The starting design is a 75-residue helical minibinder aimed at a DUF4255 domain-containing protein from Fulvivirga.

Target sequence: MYIEREIYSAIEQRITDNSNWLLTNGAKPVADYQWYNKQYEEQENDLPFTRPAVFLEMSDIAWEHHTAFSRKGILRIALHIVQDLYVDGRRESPQNDDFKIQLDYPYLINELFDSWKGAGTCFKRMVLIGTRTDHDNNNLMAHVFTYSAEVVSKKSNNAPS

Starting binder: SELREEAEKLLKEAKKEYKKAGGGVNLKRFEKTARNFQEDLNDPDLSDRGLKNLKEVLESLIKFAKKKIKKAKKQ

Predicted starting complex, target first:
Amino acid sequence: MYIEREIYSAIEQRITDNSNWLLTNGAKPVADYQWYNKQYEEQENDLPFTRPAVFLEMSDIAWEHHTAFSRKGILRIALHIVQDLYVDGRRESPQNDDFKIQLDYPYLINELFDSWKGAGTCFKRMVLIGTRTDHDNNNLMAHVFTYSAEVVSKKSNNAPS
Amino acid sequence: SELREEAEKLLKEAKKEYKKAGGGVNLKRFEKTARNFQEDLNDPDLSDRGLKNLKEVLESLIKFAKKKIKKAKKQ
Repeated sequence: MYIEREIYSAIEQRITDNSNWLLTNGAKPVADYQWYNKQYEEQENDLPFTRPAVFLEMSDIAWEHHTAFSRKGILRIALHIVQDLYVDGRRESPQNDDFKIQLDYPYLINELFDSWKGAGTCFKRMVLIGTRTDHDNNNLMAHVFTYSAEVVSKKSNNAPS
Repeated sequence: SELREEAEKLLKEAKKEYKKAGGGVNLKRFEKTARNFQEDLNDPDLSDRGLKNLKEVLESLIKFAKKKIKKAKKQ
């Protein structure tokens, strides 16, 4: 069982399966989903992703014995939700209603994941434990939602004895 | 409707541009996203607001792919 691949794929599937739900709630679907590698933390004009984007960041896992053939641990998952920043959020701007919708967007994404159990996956229910905003690129609006999830890793049936 | 037809055309264009961009984009992930956007367009109850939002994302994807194509030609 490959923890990172399984979690990456499960979150990807959750996002894509709920594209219609986002649209029904007046939001844009997610345009890009990538493994986090500081893609938006530099002030660059040629960004290597389309917005709105979600980046998956995973922490190290401290494994504990669970059974003879498994380990259990707590994983922290950070989802970076990145949008183009509307230039002007002032109350009288023609873009003001769009800005309010943009502020709501990360919380709509959070609705997909807070308290979510990925059926048939290695991780248990994701629980929101923190939020922050990121202001490093002044052309982007970035929210980072951090979740805690219990994971179980099992030895492959094909592994050498 | 007119918005739905425009979104269908944009989806076809995005597919074309991503194939053309090839190694400059993640084509496998895009193809999964495109299938899901097609399912959204097949929903007859999708509102005009939803169609407009989908169009905007499709336009952004097209722009991104075209940018990657141009970058490859300069190298």

The binder's second helix lies along the target helix bearing T16, S19 and N20, and reaches target P29. Its third helix crosses two target loops, G26 to A31 and D46 to T50. Every structure and outcome here comes from computation, with nothing measured in an experiment. All swaps are in the binder, each step starting from the running best.

## Step 1: F37S

Is F37S better, worse or the same for binding the target? Far worse, by prediction. Binder F37 rests against target P29, and with serine the complex cannot be placed reliably. A small hydroxyl group probably cannot replace an aromatic ring against proline. The starting design stays.

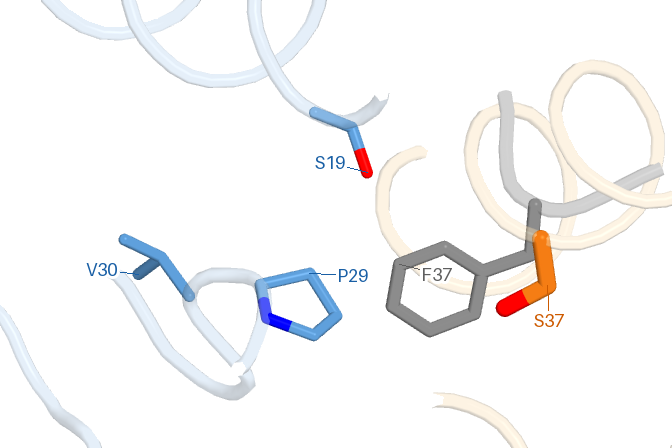
F37S laid onto the earlier pose near target S19, P29 and V30, with the old side chain gray, the new one orange and target residues blue. Here and below, any dashes link polar atoms that lie close in one sampled model; the discussion ignores those that don't recur across predictions.

## Step 2: F37M+L46A

Is binding lost with F37M+L46A? Yes, predicted binding falls sharply. The swaps replace the ring against target P29 and trim the leucine against target L23. No dependable pose emerges, and this step cannot divide the blame. Both are dropped.

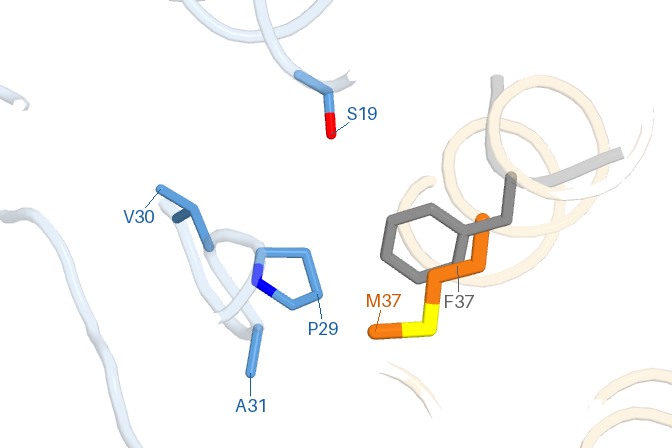
F37M beside target S19, P29, V30 and A31.

## Step 3: S60D

S60D would impair recognition of the target: true? Not true; predicted recognition improves. Serine only brushes target T50 and R51, while aspartate sits near the like-charged target D84. Binder K32 also trades a hydrogen bond to target Q13 for a salt bridge with target E12. That may help, but the local contacts do not explain the gain. S60D enters the running best.

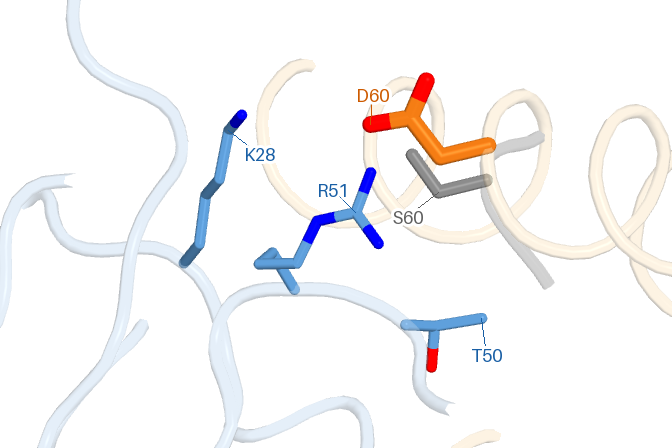
S60D with target K28, T50 and R51.

## Step 4: N36L+D40S

How does N36L+D40S compare with the running best? It is predicted to be worse. Leucine still leans on target T16 but lacks asparagine's hydrogen bond to target S19. Serine bonds to target N20 but gives up aspartate's contacts with target S19 and L23. The links from binder K32 to target E12 and binder D43 to target N20 also vanish. A thinner polar network may be the cost, and neither swap is kept.

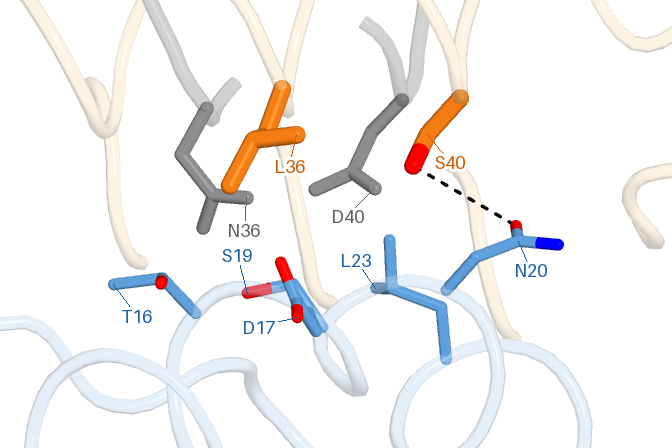
N36L+D40S along target T16, D17, S19, N20 and L23.

## Step 5: G50A

Does G50A cost binding? No, the model shows a gain. Glycine hardly reaches target L23, whereas alanine's methyl group nestles against it, although binder L46 loses its own contact there. Alanine likely fills a small hydrophobic gap and may also steady the helix. G50A is carried forward.

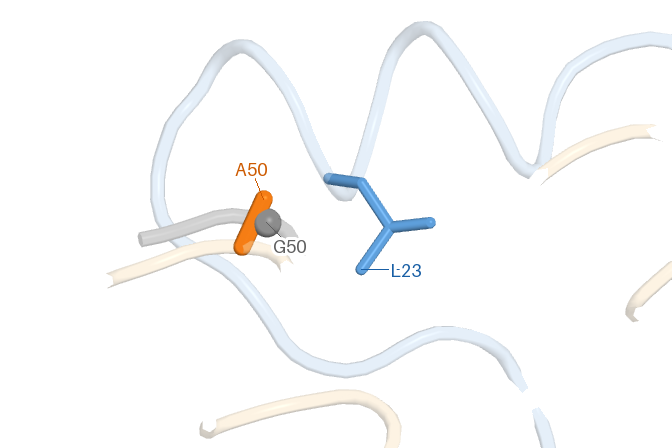
G50A next to target L23.

## Step 6: L54M+E56D

Is it true that L54M+E56D would impair recognition? True, and the predicted loss is large. Binder L54 grazes target L23 and P29, while binder E56 lies against target K28 and forms a salt bridge with it. The variant has no trustworthy pose. Shorter aspartate might miss the lysine, or methionine might fit poorly. Both are set aside.

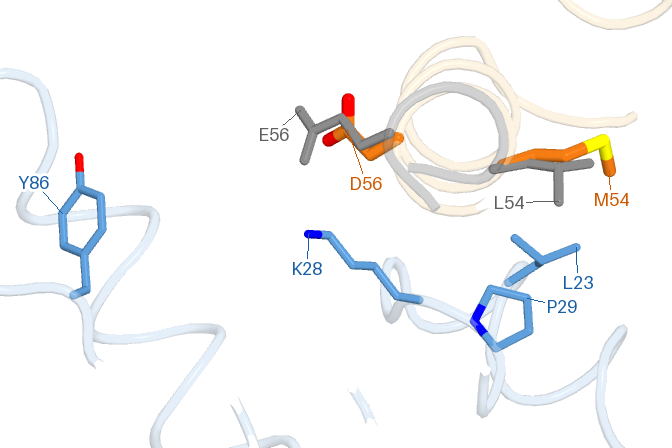
L54M+E56D among target L23, K28, P29 and Y86.

## Step 7: A50R+F64Y

Is A50R+F64Y better, worse or the same? Much worse, in the model. Before the swaps, binder A50 meets target L23 and binder F64 covers target P48, F49 and T50. Afterward, the binder's placement is uncertain. Either a long charged side chain or an added hydroxyl could disturb these nonpolar contacts. The running best stands.

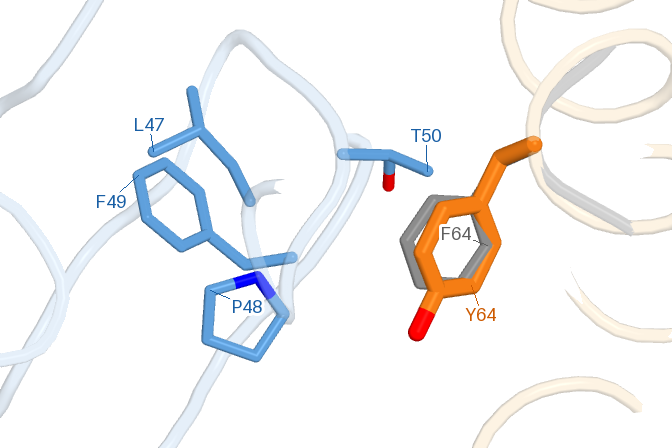
F64Y laid onto the earlier pose by target L47, P48, F49 and T50.

## Step 8: D40R+L61S

Is binding lost with D40R+L61S? Yes, it is expected to decline. Arginine lies across target S19, N20 and L23 and bonds to N20, but aspartate's hydrogen bond to S19 is gone, as is binder D43's to N20. Serine keeps little of leucine's contact with target T50. A new bond from binder K68 to the backbone of target L47 apparently cannot compensate. The pair is discarded.

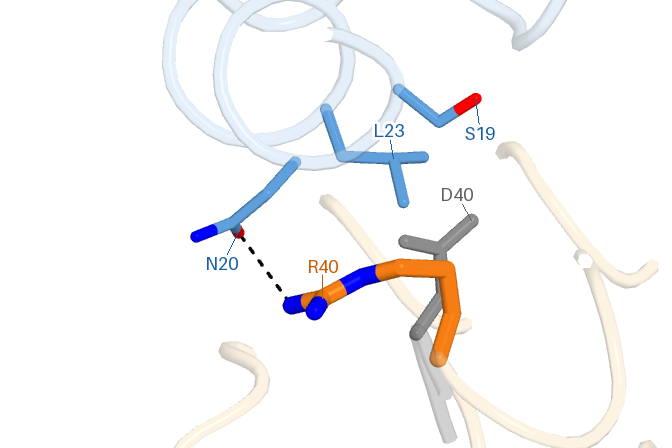
D40R facing target S19, N20 and L23.

## Step 9: Y18D+F37W

Y18D+F37W would impair recognition: true? Not true; predicted recognition holds about steady. Aspartate gives up tyrosine's faint touch on target T50, and tryptophan sits against target P29 as phenylalanine did. Binder R29 takes over the salt bridge to target E12 from binder K32. Another aromatic ring seems acceptable at 37, at least in this pairing, but the running best is unchanged.

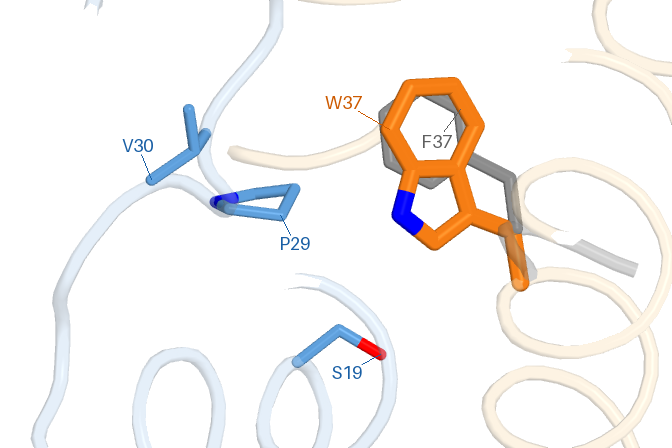
F37W near target S19, P29 and V30.

## Step 10: D40V+K52R

Where does D40V+K52R stand against the running best? It is computed to be better. Valine drops aspartate's hydrogen bonds and only skims target S19, N20 and L23. Neither residue at 52 holds a lasting target contact. Binder N36 gains a bond to the backbone of target T16, while binder F64 slips off target T50. These contacts do not clearly explain the gain or assign it to either swap. Both are kept.

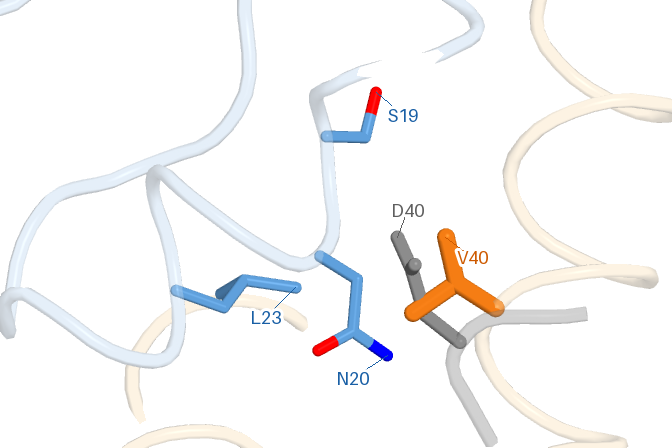
D40V with target S19, N20 and L23.

## Step 11: F37M

Does binding suffer with F37M alone? Yes, the predicted drop is steep. Methionine scarcely touches target P29. Binder N36 loses its backbone bond to target T16, and binder N53 leaves target A27, though new polar contacts form elsewhere. A flexible chain seems a poor substitute for a flat ring, which could also account for step 2. F37 stays.

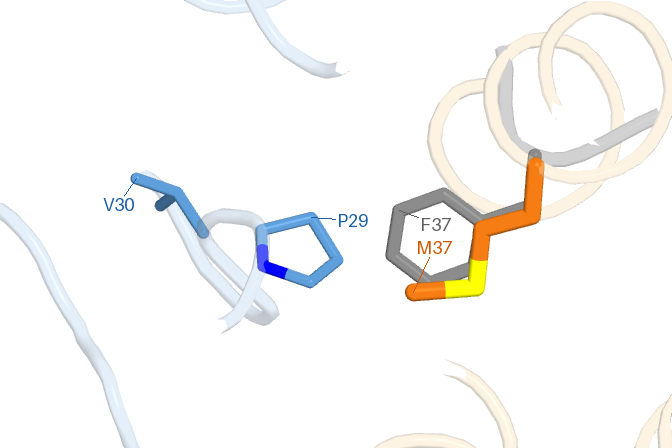
F37M beside target P29 and V30.

## Step 12: V57I

Would it be true to say V57I impairs recognition? True; modelled recognition is far poorer. Isoleucine keeps valine's contacts with target K28, P29 and A31 and also reaches target P52, but binder N53 comes away from target A27 and K28. The extra carbon may wedge the helix off this loop. Valine is retained.

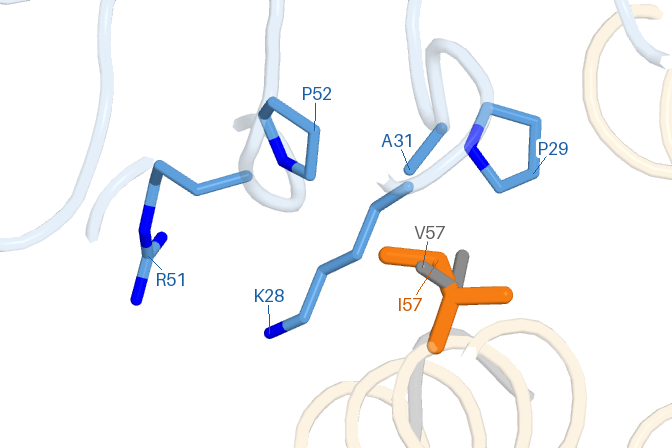
V57I among target K28, P29, A31, R51 and P52.

## Step 13: F37V

Is F37V better, worse or the same? Far worse, as computed. Phenylalanine's contact with target P29 disappears, with nothing steady in its place, and binder N53 again loses target A27. Valine is hydrophobic but probably too short, so the swap is dropped.

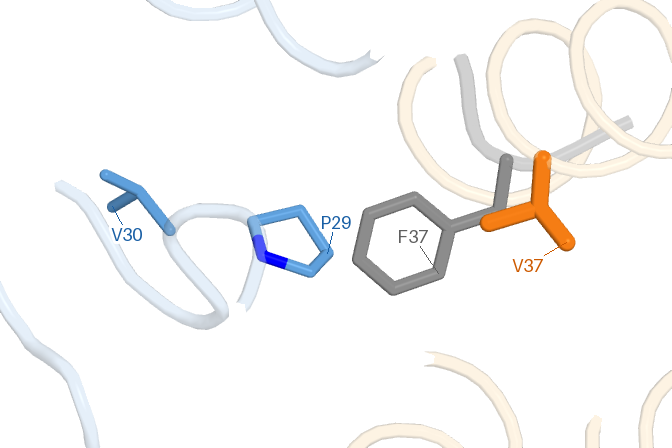
F37V near target P29 and V30.

## Step 14: L54I

Is binding lost with L54I? Yes, predicted binding weakens. Leucine lightly touches target L23 and P29, whereas isoleucine settles against L23. Binder F64 regains target T50, but binder N36 loses its backbone bond to target T16 and binder N53 loses target A27. Branching closer to the backbone may shift the neighboring contacts. L54 stays.

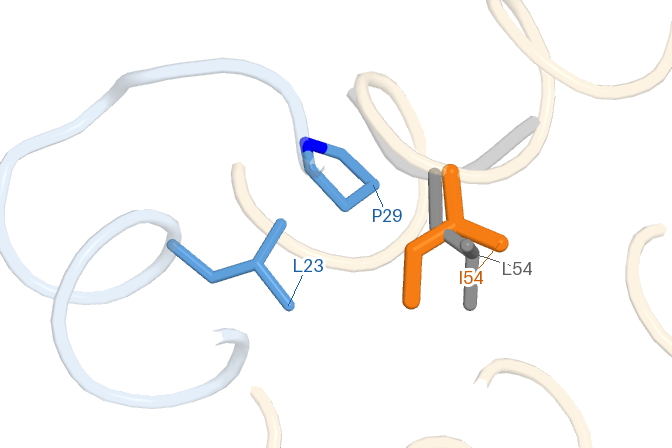
L54I with target L23 and P29.

## Step 15: F37I

F37I would impair recognition: true? True, and severely so in the prediction. Isoleucine holds no stable target contact where phenylalanine met target P29. Binder V40 and L54 close in on target L23, and L54 on P29, but the same N36 and N53 contacts go missing. Aliphatic bulk apparently cannot stand in for the ring, and F37 remains.

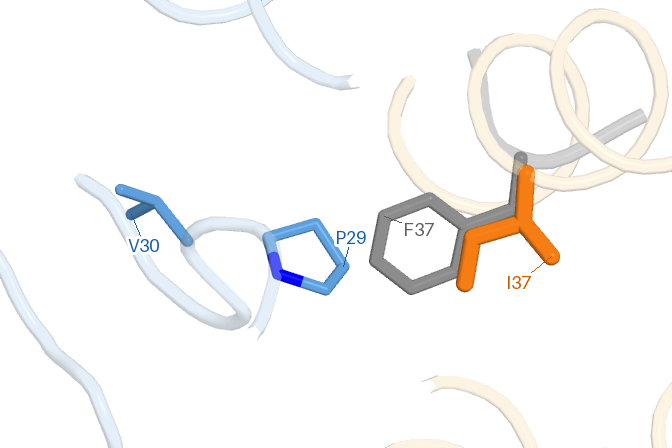
F37I by target P29 and V30.

## Step 16: L61Y

Does L61Y come out better, worse or the same? Much worse, by prediction. Leucine rests on target T50; tyrosine instead lies against target A31 and bonds to its backbone. Binder R29 gains a salt bridge with target D32, while binder N36 loses its backbone bond to target T16. The new bonds seem not to repay the lost fit, so leucine is kept.

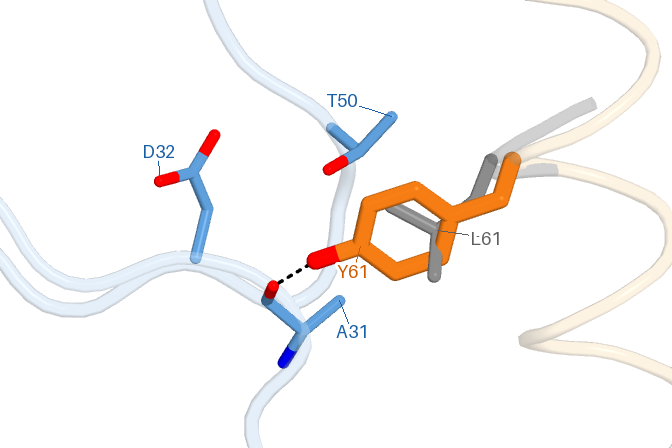
L61Y near target A31, D32 and T50.

## What the target favors

The best design overall carries D40V+G50A+K52R+S60D. It has a confidently modelled interface and is predicted to bind far better than the start.

Final binder: SELREEAEKLLKEAKKEYKKAGGGVNLKRFEKTARNFQEVLNDPDLSDRALRNLKEVLEDLIKFAKKKIKKAKKQ

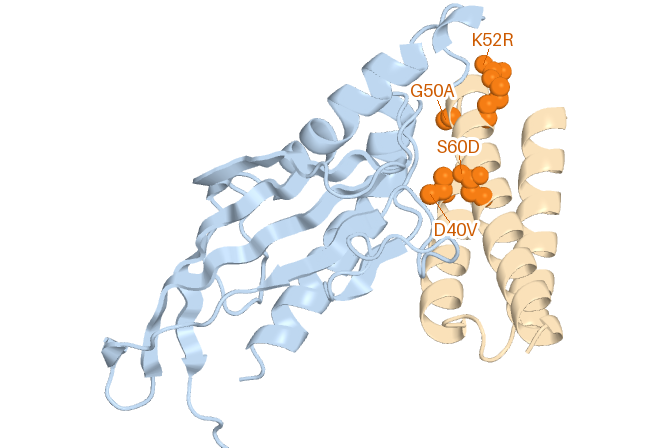
The final complex, with the target pale blue, the binder pale orange and side chains that differ from the start as orange spheres.

The predictions favor a closely fitted nonpolar center: an aromatic ring at binder 37 against target P29, valine at 57 against target K28, P29 and A31, and alanine at 50 against target L23. Leucine is preferred at 54 and at 61, where it meets target T50. Binder F64 covers target P48 and F49, though it is never varied alone.

Polar contacts surround this center in the best model. Binder N36 bonds to target T16 and S19, D43 to target N20, and N53 to the backbone of target G26. Salt bridges join binder K32 to target E12, binder E56 to target K28, and binder K68 and K71 to target D46. Aspartate at 60 and the D40V+K52R pair are favored for unclear reasons.

The predictions argue against small or aliphatic residues at 37, isoleucine at 54 or 57, and tyrosine at 61. On this surface, a new contact can come at the expense of the existing fit.